# Shaping a nanobody against a Pseudomonas PqqD family chaperone

An aspartate sits on a helix among hydrophobic side chains, a charged landmark in an oily patch. It belongs to our target, a PqqD family chaperone of lasso peptide biosynthesis from Pseudomonas. The binder is a nanobody of 113 residues.

Target sequence: MSEITLSTHLSRVPDLIATEMDGDLVMMSIEKGQYFGIGGIGSRVWTLLETPMSIADLARIILQEYEVDEVTCQADLLTFAQDLLDHGVVRAS

Starting nanobody: DVQLQASGGGSVQAGGSLRLSCVASQNILIFNTMGWYRQVPGSQRERVALIDYDRPEYAGSVEGRFTISRDNAKNSIYLQMNNLKPEDSAVYYCRAVASRIYWGQGTQVTVSS

Backbone model:
Amino acid sequence: MSEITLSTHLSRVPDLIATEMDGDLVMMSIEKGQYFGIGGIGSRVWTLLETPMSIADLARIILQEYEVDEVTCQADLLTFAQDLLDHGVVRAS
Amino acid sequence: DVQLQASGGGSVQAGGSLRLSCVASQNILIFNTMGWYRQVPGSQRERVALIDYDRPEYAGSVEGRFTISRDNAKNSIYLQMNNLKPEDSAVYYCRAVASRIYWGQGTQVTVSS
Repeated sequence: MSEITLSTHLSRVPDLIATEMDGDLVMMSIEKGQYFGIGGIGSRVWTLLETPMSIADLARIILQEYEVDEVTCQADLLTFAQDLLDHGVVRAS
Repeated sequence: DVQLQASGGGSVQAGGSLRLSCVASQNILIFNTMGWYRQVPGSQRERVALIDYDRPEYAGSVEGRFTISRDNAKNSIYLQMNNLKPEDSAVYYCRAVASRIYWGQGTQVTVSS
């Protein structure tokens, strides 16, 4: 059961171990002991999260920068955000 | 877990064409990156092409000859390989960055002169 919505704010978890591989970011959550790989548009989302941001605002920026349809962008972003939460690399508020 | 199945390899003469396919076992998000890598025995895998949603990127050695494409409805990416050269001979691997880095088992491409 996912409780996140477009109004949910995400922020980066501190204390991540990170390395770059072929332009992709590979992170390990010390808390979860799991690897998480981010590349492409996902890396842009990660960059935007240098400042806490709502999923709606993230989607808005991605829609301005990429030619994706709004419904697909929002749906996939919610799934992606849940993946980030599950791997302990972001927090929700 | 995501499983990636690469196919479409084979033997061709120099100048020929092949089309590789990679099917993911799960839906791949627009935020997830996919690509093709290749490896010859005794060398590290090298990146051939990436696709970031609909924005491709190519290694210089294949630019203009190879085309990567993505079909989200089929959870698939493709590599159209034209004007093949003997130095393109390798095992080609599909790779996805979807929470984790996933690799396919690879498909052999052999180009004879």

All structures and outcomes here are computed predictions, and none comes from an experiment. Numbering runs sequentially along each chain and follows no antibody scheme.

That aspartate is target Asp76, and the binder's CDR1 gathers Leu29, Ile30 and Phe31 around it. CDR2 meets target Gly40, Ile41 and the stretch from Glu65 to Val68, while CDR3 lies along the target strand from Phe36 to Ile38. Each variant is built on the template, meaning the best design so far, and compared with it.

## R55I

Given R55I, the variant is expected to roughly equal the template in binding the target. Binder Arg55, in CDR2, hydrogen-bonds to the backbone of target Glu65 and rests against Tyr66. Isoleucine loses the bond and only grazes the ring, which suggests these contacts matter little in this template. Arg55 stays.

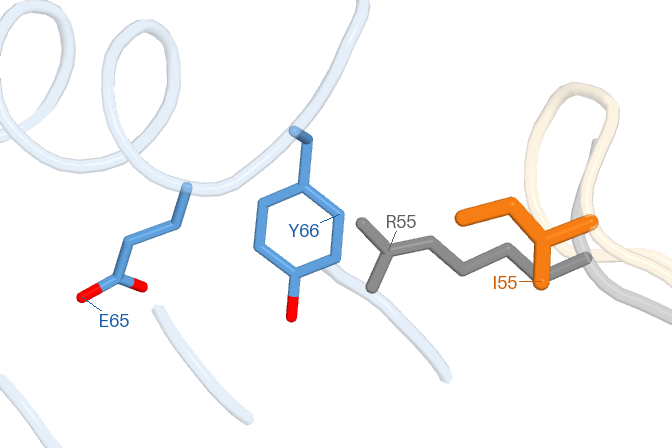
R55I beside target Glu65 and Tyr66, with the old side chain gray, the new one orange and target residues blue. Only one of the repeated predictions is pictured each time, with dashes for its possible hydrogen bonds; the discussion ignores those that don't recur across predictions.

## I30F/D52S

Engineered into the template, I30F/D52S greatly loosens predicted binding. Binder Ile30 fits against target Val68, Cys73 and Asp76, while binder Asp52 hydrogen-bonds to the backbone of target Ile41. The variant cannot be placed reliably. The ring may be too bulky, or serine may be a poorer partner for that backbone.

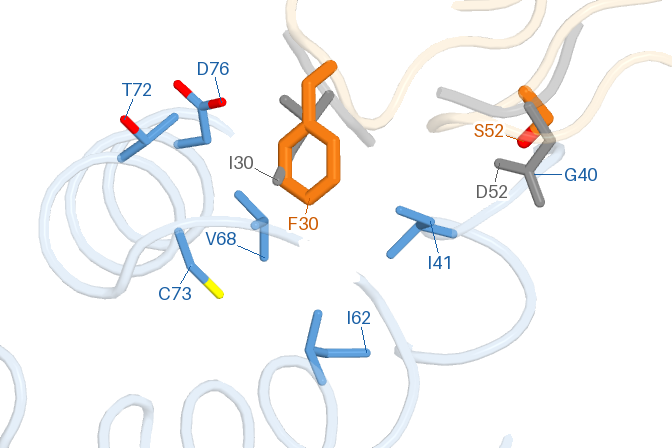
I30F/D52S with target Gly40, Ile41, Val68, Cys73 and Asp76.

## I30K/D52F

Here I30K/D52F lowers predicted binding, and the binding geometry is again uncertain. Lysine brings a charge to a partly hydrophobic spot, and phenylalanine cannot supply the aspartate's hydrogen bond to target Ile41. Either swap could be responsible.

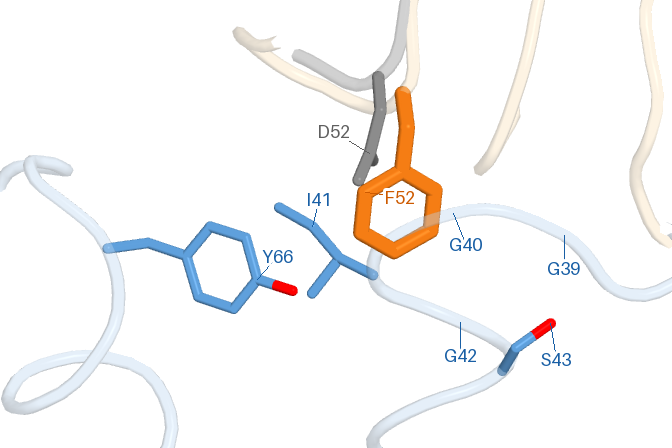
D52F near target Gly40, Ile41 and Tyr66, with the variant laid onto the template's pose.

## Y53H

With Y53H, the variant is expected to bind about as well as the template. Binder Tyr53 touches target Ile41 and Val68 and hydrogen-bonds to the backbone of Glu67. Histidine keeps only the Val68 contact, so a smaller ring seems adequate here. The swap is not carried forward.

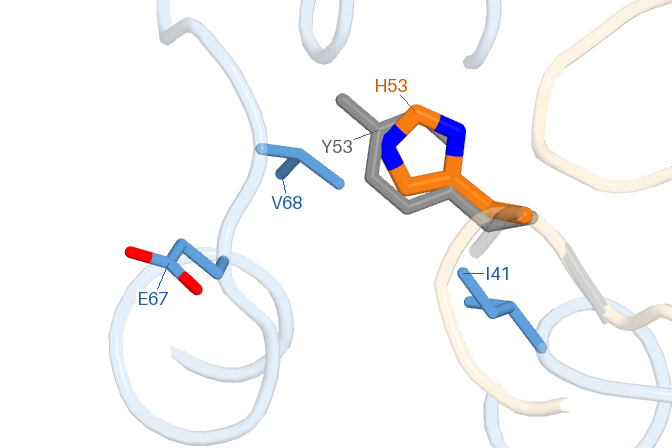
Y53H with target Ile41, Glu67 and Val68.

## L29F/I30F

Built into the template, L29F/I30F sharply weakens modelled binding. Binder Leu29 lies along the target helix at Asp76, Thr79 and Phe80, with its neighbor Ile30 also against Asp76. No dependable pose emerges for the variant, but adjacent aromatic rings may overcrowd this part of CDR1.

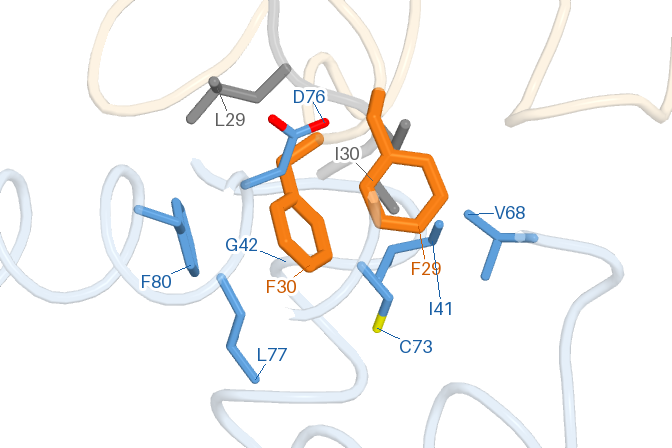
L29F/I30F with target Val68, Cys73, Asp76 and Phe80.

## F31G/S99G

Here F31G/S99G lowers computed binding by a wide margin. Binder Phe31 nestles in a hydrophobic pocket that includes target Ile41, Val45, Leu77 and Phe80, and binder Ser99 pairs its backbone with target Gly37. Glycines would leave the pocket empty and make both loops more flexible, a plausible explanation although the variant's placement is unresolved.

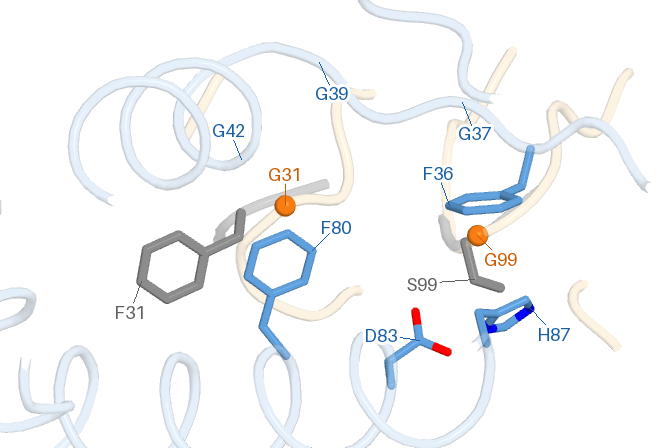
F31G/S99G with target Phe36, Gly37, Gly42 and Phe80.

## S99L/R100K

Given S99L/R100K, the variant is expected to surpass the template in binding the target. In CDR3, Ser99 leans on target Phe36. Leu99 keeps the backbone hydrogen bond to target Gly37 and reaches Ile38, Asp83, Leu84 and His87, bridging strand and helix. Binder position 100 only skims the target as either arginine or lysine. The added packing is the likelier cause, though neither swap is tested alone. This variant becomes the template.

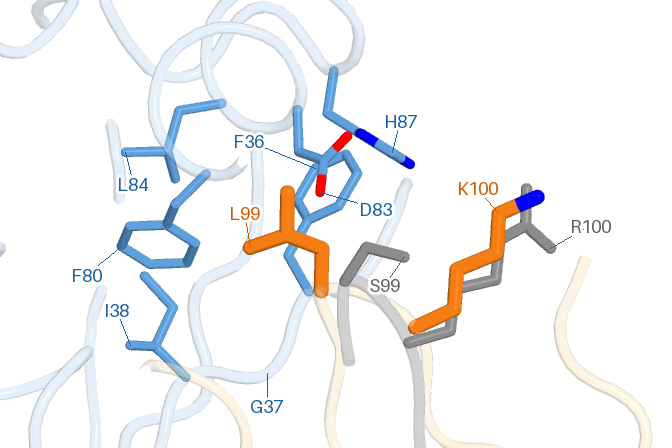
S99L/R100K with target Gly37, Ile38, Asp83, Leu84 and His87.

## L29N/D54G

Introduced into the template, L29N/D54G loosens predicted binding. Binder Asn29 hydrogen-bonds to the backbone of target Asp76 but gives up leucine's contacts with Thr79 and Phe80. Binder position 54 has no consistent target contact before or after, yet nearby Asp52 loses its bond to target Ile41. Reduced packing and a more flexible CDR2 may both contribute.

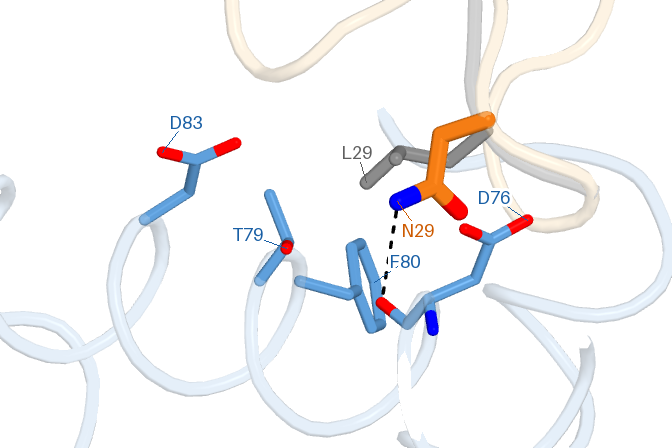
L29N with target Asp76, Thr79, Phe80 and Asp83.

## I30P

Here I30P raises predicted binding greatly. Binder Pro30 still touches target Asp76, but loses the backbone hydrogen bond to it and the contacts with Val68 and Cys73. The surroundings adjust: binder Leu29 trades target Asp76 for Asp83, binder Phe31 leaves target Gly42 and Ile62, and binder Asp52 gains packing and a hydrogen bond with target Tyr66.

Proline's own contacts do not explain the gain. Its ring restricts the backbone and may hold CDR1 in a favorable shape. I30P joins S99L/R100K in the template.

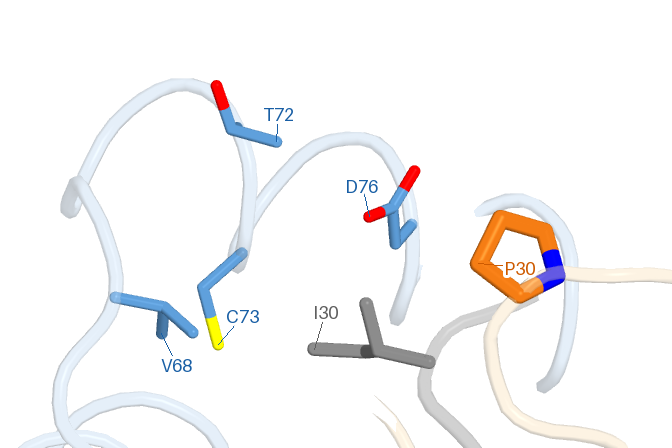
I30P with target Val68, Thr72, Cys73 and Asp76.

## K100L

Given K100L, the variant is expected to fall far short of the template. Binder Lys100 merely brushes target Gly37, and leucine brushes Tyr35 and Gly37, so local contacts explain little. The effect may be indirect, since binder Leu29 loses target Asp83, binder Pro30 loses target Asp76, and binder Asp52 loses its bond to target Ile41.

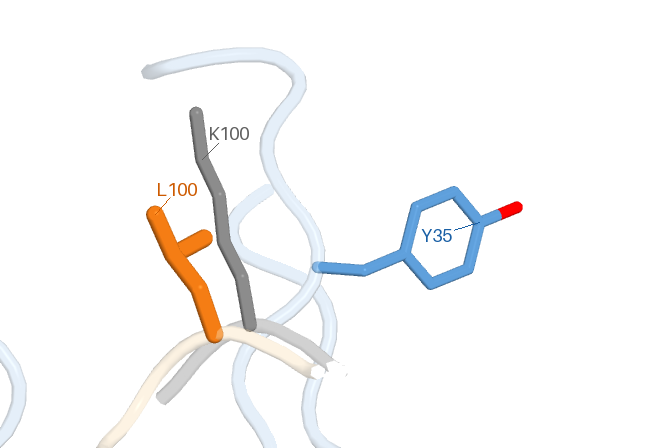
K100L beside target Tyr35.

## R95N/L99H

Engineered into the template, R95N/L99H weakens modelled binding. Binder Arg95 forms a salt bridge with target Asp24 that the shorter, neutral asparagine cannot replace, although binder Val97 now touches Asp24. Binder His99 makes backbone hydrogen bonds with target Phe36 and Gly37 but loses Ile38, Asp83 and Leu84. The extra backbone pairing apparently cannot offset the combined losses.

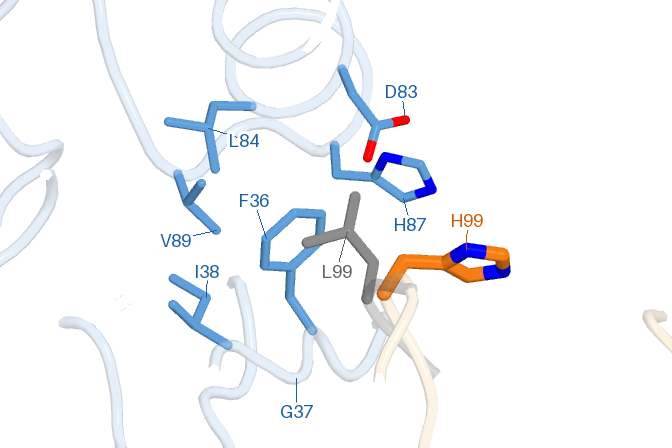
L99H with target Phe36, Gly37, Ile38, Leu84 and His87.

## F31L/N32R

Here F31L/N32R lowers computed binding steeply. Binder Leu31 retains target Ile41 and Asp76 but no longer reaches Val45, Leu77 or Phe80. Binder Asn32 grazes target Phe80, whereas arginine finds no lasting partner, and binder Asp52 also lets go of target Tyr66. Leucine probably underfills the pocket, though the arginine may share the blame.

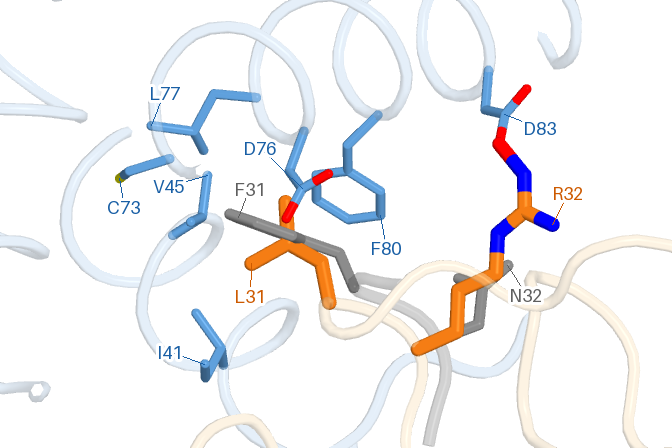
F31L/N32R with target Ile41, Val45, Asp76, Leu77 and Phe80.

## L29K/F31R

With L29K/F31R, the variant is expected to bind far more weakly than the template. Binder Leu29 sits against target Thr79 and Asp83, and binder Phe31 fills the pocket beside target Asp76. Positive charges might seem suited to those aspartates, but burying arginine among hydrophobic residues is costly. Without a trustworthy pose, this remains an inference.

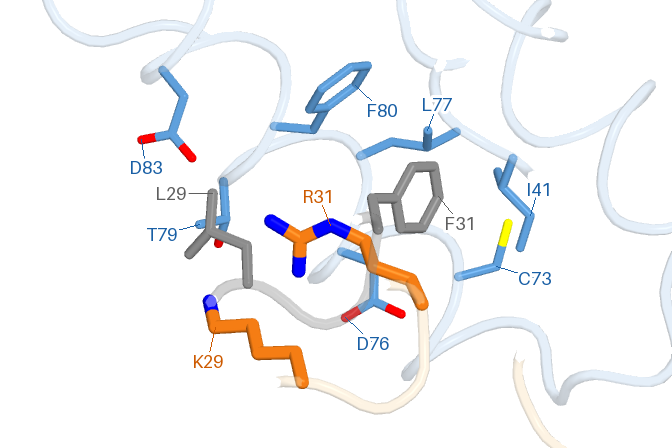
L29K/F31R with target Ile41, Asp76, Thr79, Phe80 and Asp83.

## F31P/L99Y

Placed in the template, F31P/L99Y greatly loosens predicted binding, and the nanobody docks differently. Binder Pro31 touches only target Ile41. Binder Tyr99 leaves leucine's site for target Ile41, Gly42, Asp76, Leu77 and Phe80, pairing its backbone with Gly39. The vacated pocket seems to attract another aromatic ring, at the expense of the original CDR3 arrangement.

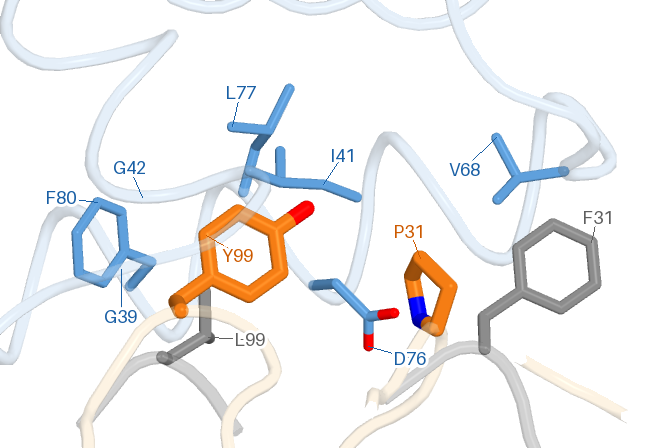
F31P/L99Y with target Gly39, Ile41, Leu77 and Phe80, with the old binder laid onto the new pose.

## T33E/V97F

Here T33E/V97F sharply lowers modelled binding. Binder Thr33 lies against target Gly39, and binder Val97 against target Gly37 and Ile38. Glycines let a partner come close to the backbone, so the larger replacements may lack room. The variant's pose is too uncertain to confirm this.

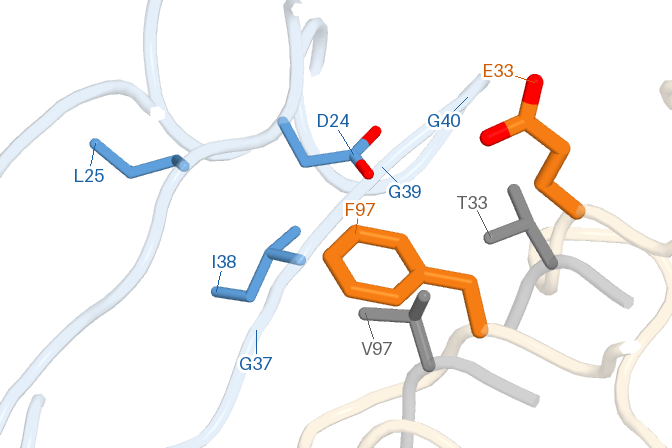
T33E/V97F with target Asp24, Gly37, Ile38 and Gly39.

## D54P

Given D54P, the variant is expected to fall far below the template in binding. In the current template, binder Asp54 hydrogen-bonds to the backbone of target Glu67 and touches Val68. The variant has no reliable placement. Proline removes the polar side chain and may also force an unsuitable bend on CDR2.

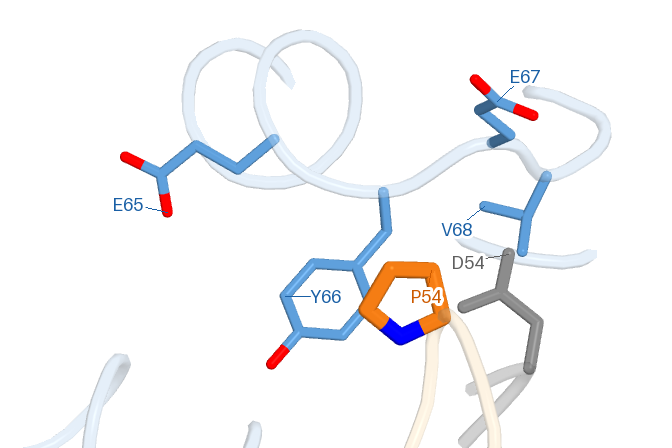
D54P near target Glu65, Tyr66, Glu67 and Val68, with the variant laid onto the template's pose.

## R55T

Engineered into the template, R55T greatly weakens predicted binding. Binder Thr55 still meets target Tyr66, but its hydrogen bond goes to the backbone of Glu67 instead of Glu65. Farther away, binder Leu29 loses target Thr79 and Asp83, binder Thr33 loses target Gly39, and binder Pro30 and Leu99 gain target Phe80. Since R55I is tolerated in the starting design, the cost may reflect a shift specific to threonine or a greater reliance on arginine in this template.

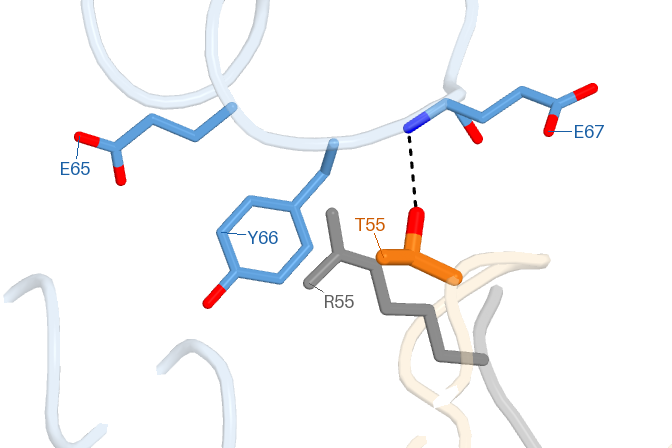
R55T with target Glu65, Tyr66 and Glu67.

## Y53N/V97F

Here Y53N/V97F lowers computed binding severely. In this template, binder Tyr53 hydrogen-bonds to target Asp76 and lies against Ile41, Tyr66 and Val68. Asparagine is probably too small to span them, and phenylalanine may crowd target Gly37 and Ile38. No clear pose emerges, and neither swap is isolated.

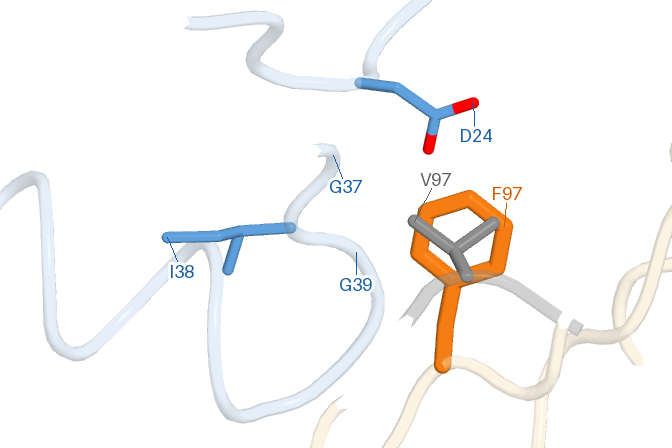
V97F with target Asp24, Gly37, Ile38 and Gly39.

## What this target wants from a binder

The best design carries I30P/S99L/R100K. It is predicted to bind far better than the start, with a confidently modelled interface.

Final nanobody: DVQLQASGGGSVQAGGSLRLSCVASQNILPFNTMGWYRQVPGSQRERVALIDYDRPEYAGSVEGRFTISRDNAKNSIYLQMNNLKPEDSAVYYCRAVALKIYWGQGTQVTVSS

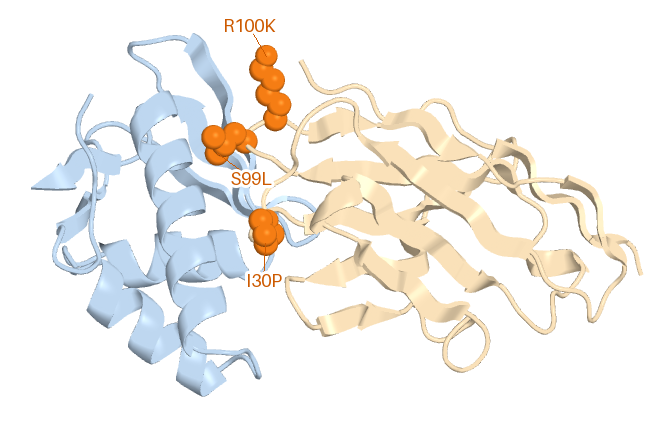
The final complex, with the target pale blue, the binder pale orange and the side chains changed by I30P/S99L/R100K as orange spheres.

In CDR1, the predictions favor Phe31 in the pocket of target Ile41, Val45, Leu77 and Phe80. Every variant replacing it fares far worse, although each carries a second swap. Beside it they favor a rigid Pro30, the only swap that brings a gain when tested alone, and an aliphatic Leu29.

In CDR2, they favor side chains that can hydrogen-bond: Asp52, Asp54 and Arg55 to the target backbone, and aromatic Tyr53 to target Asp76. In CDR3, they favor a positive Arg95 opposite target Asp24 and a hydrophobic Leu99 between strand and helix, its backbone paired with target Gly37. Compact binder residues, Thr33 and Val97, appear to suit the target's glycine-rich stretch.

The predictions argue against shrinking or charging binder position 31, adding bulk at 30, 33 or 97, and placing proline at 54 or threonine at 55. They also prefer lysine to leucine at 100, a reminder that a residue can matter while hardly meeting the target.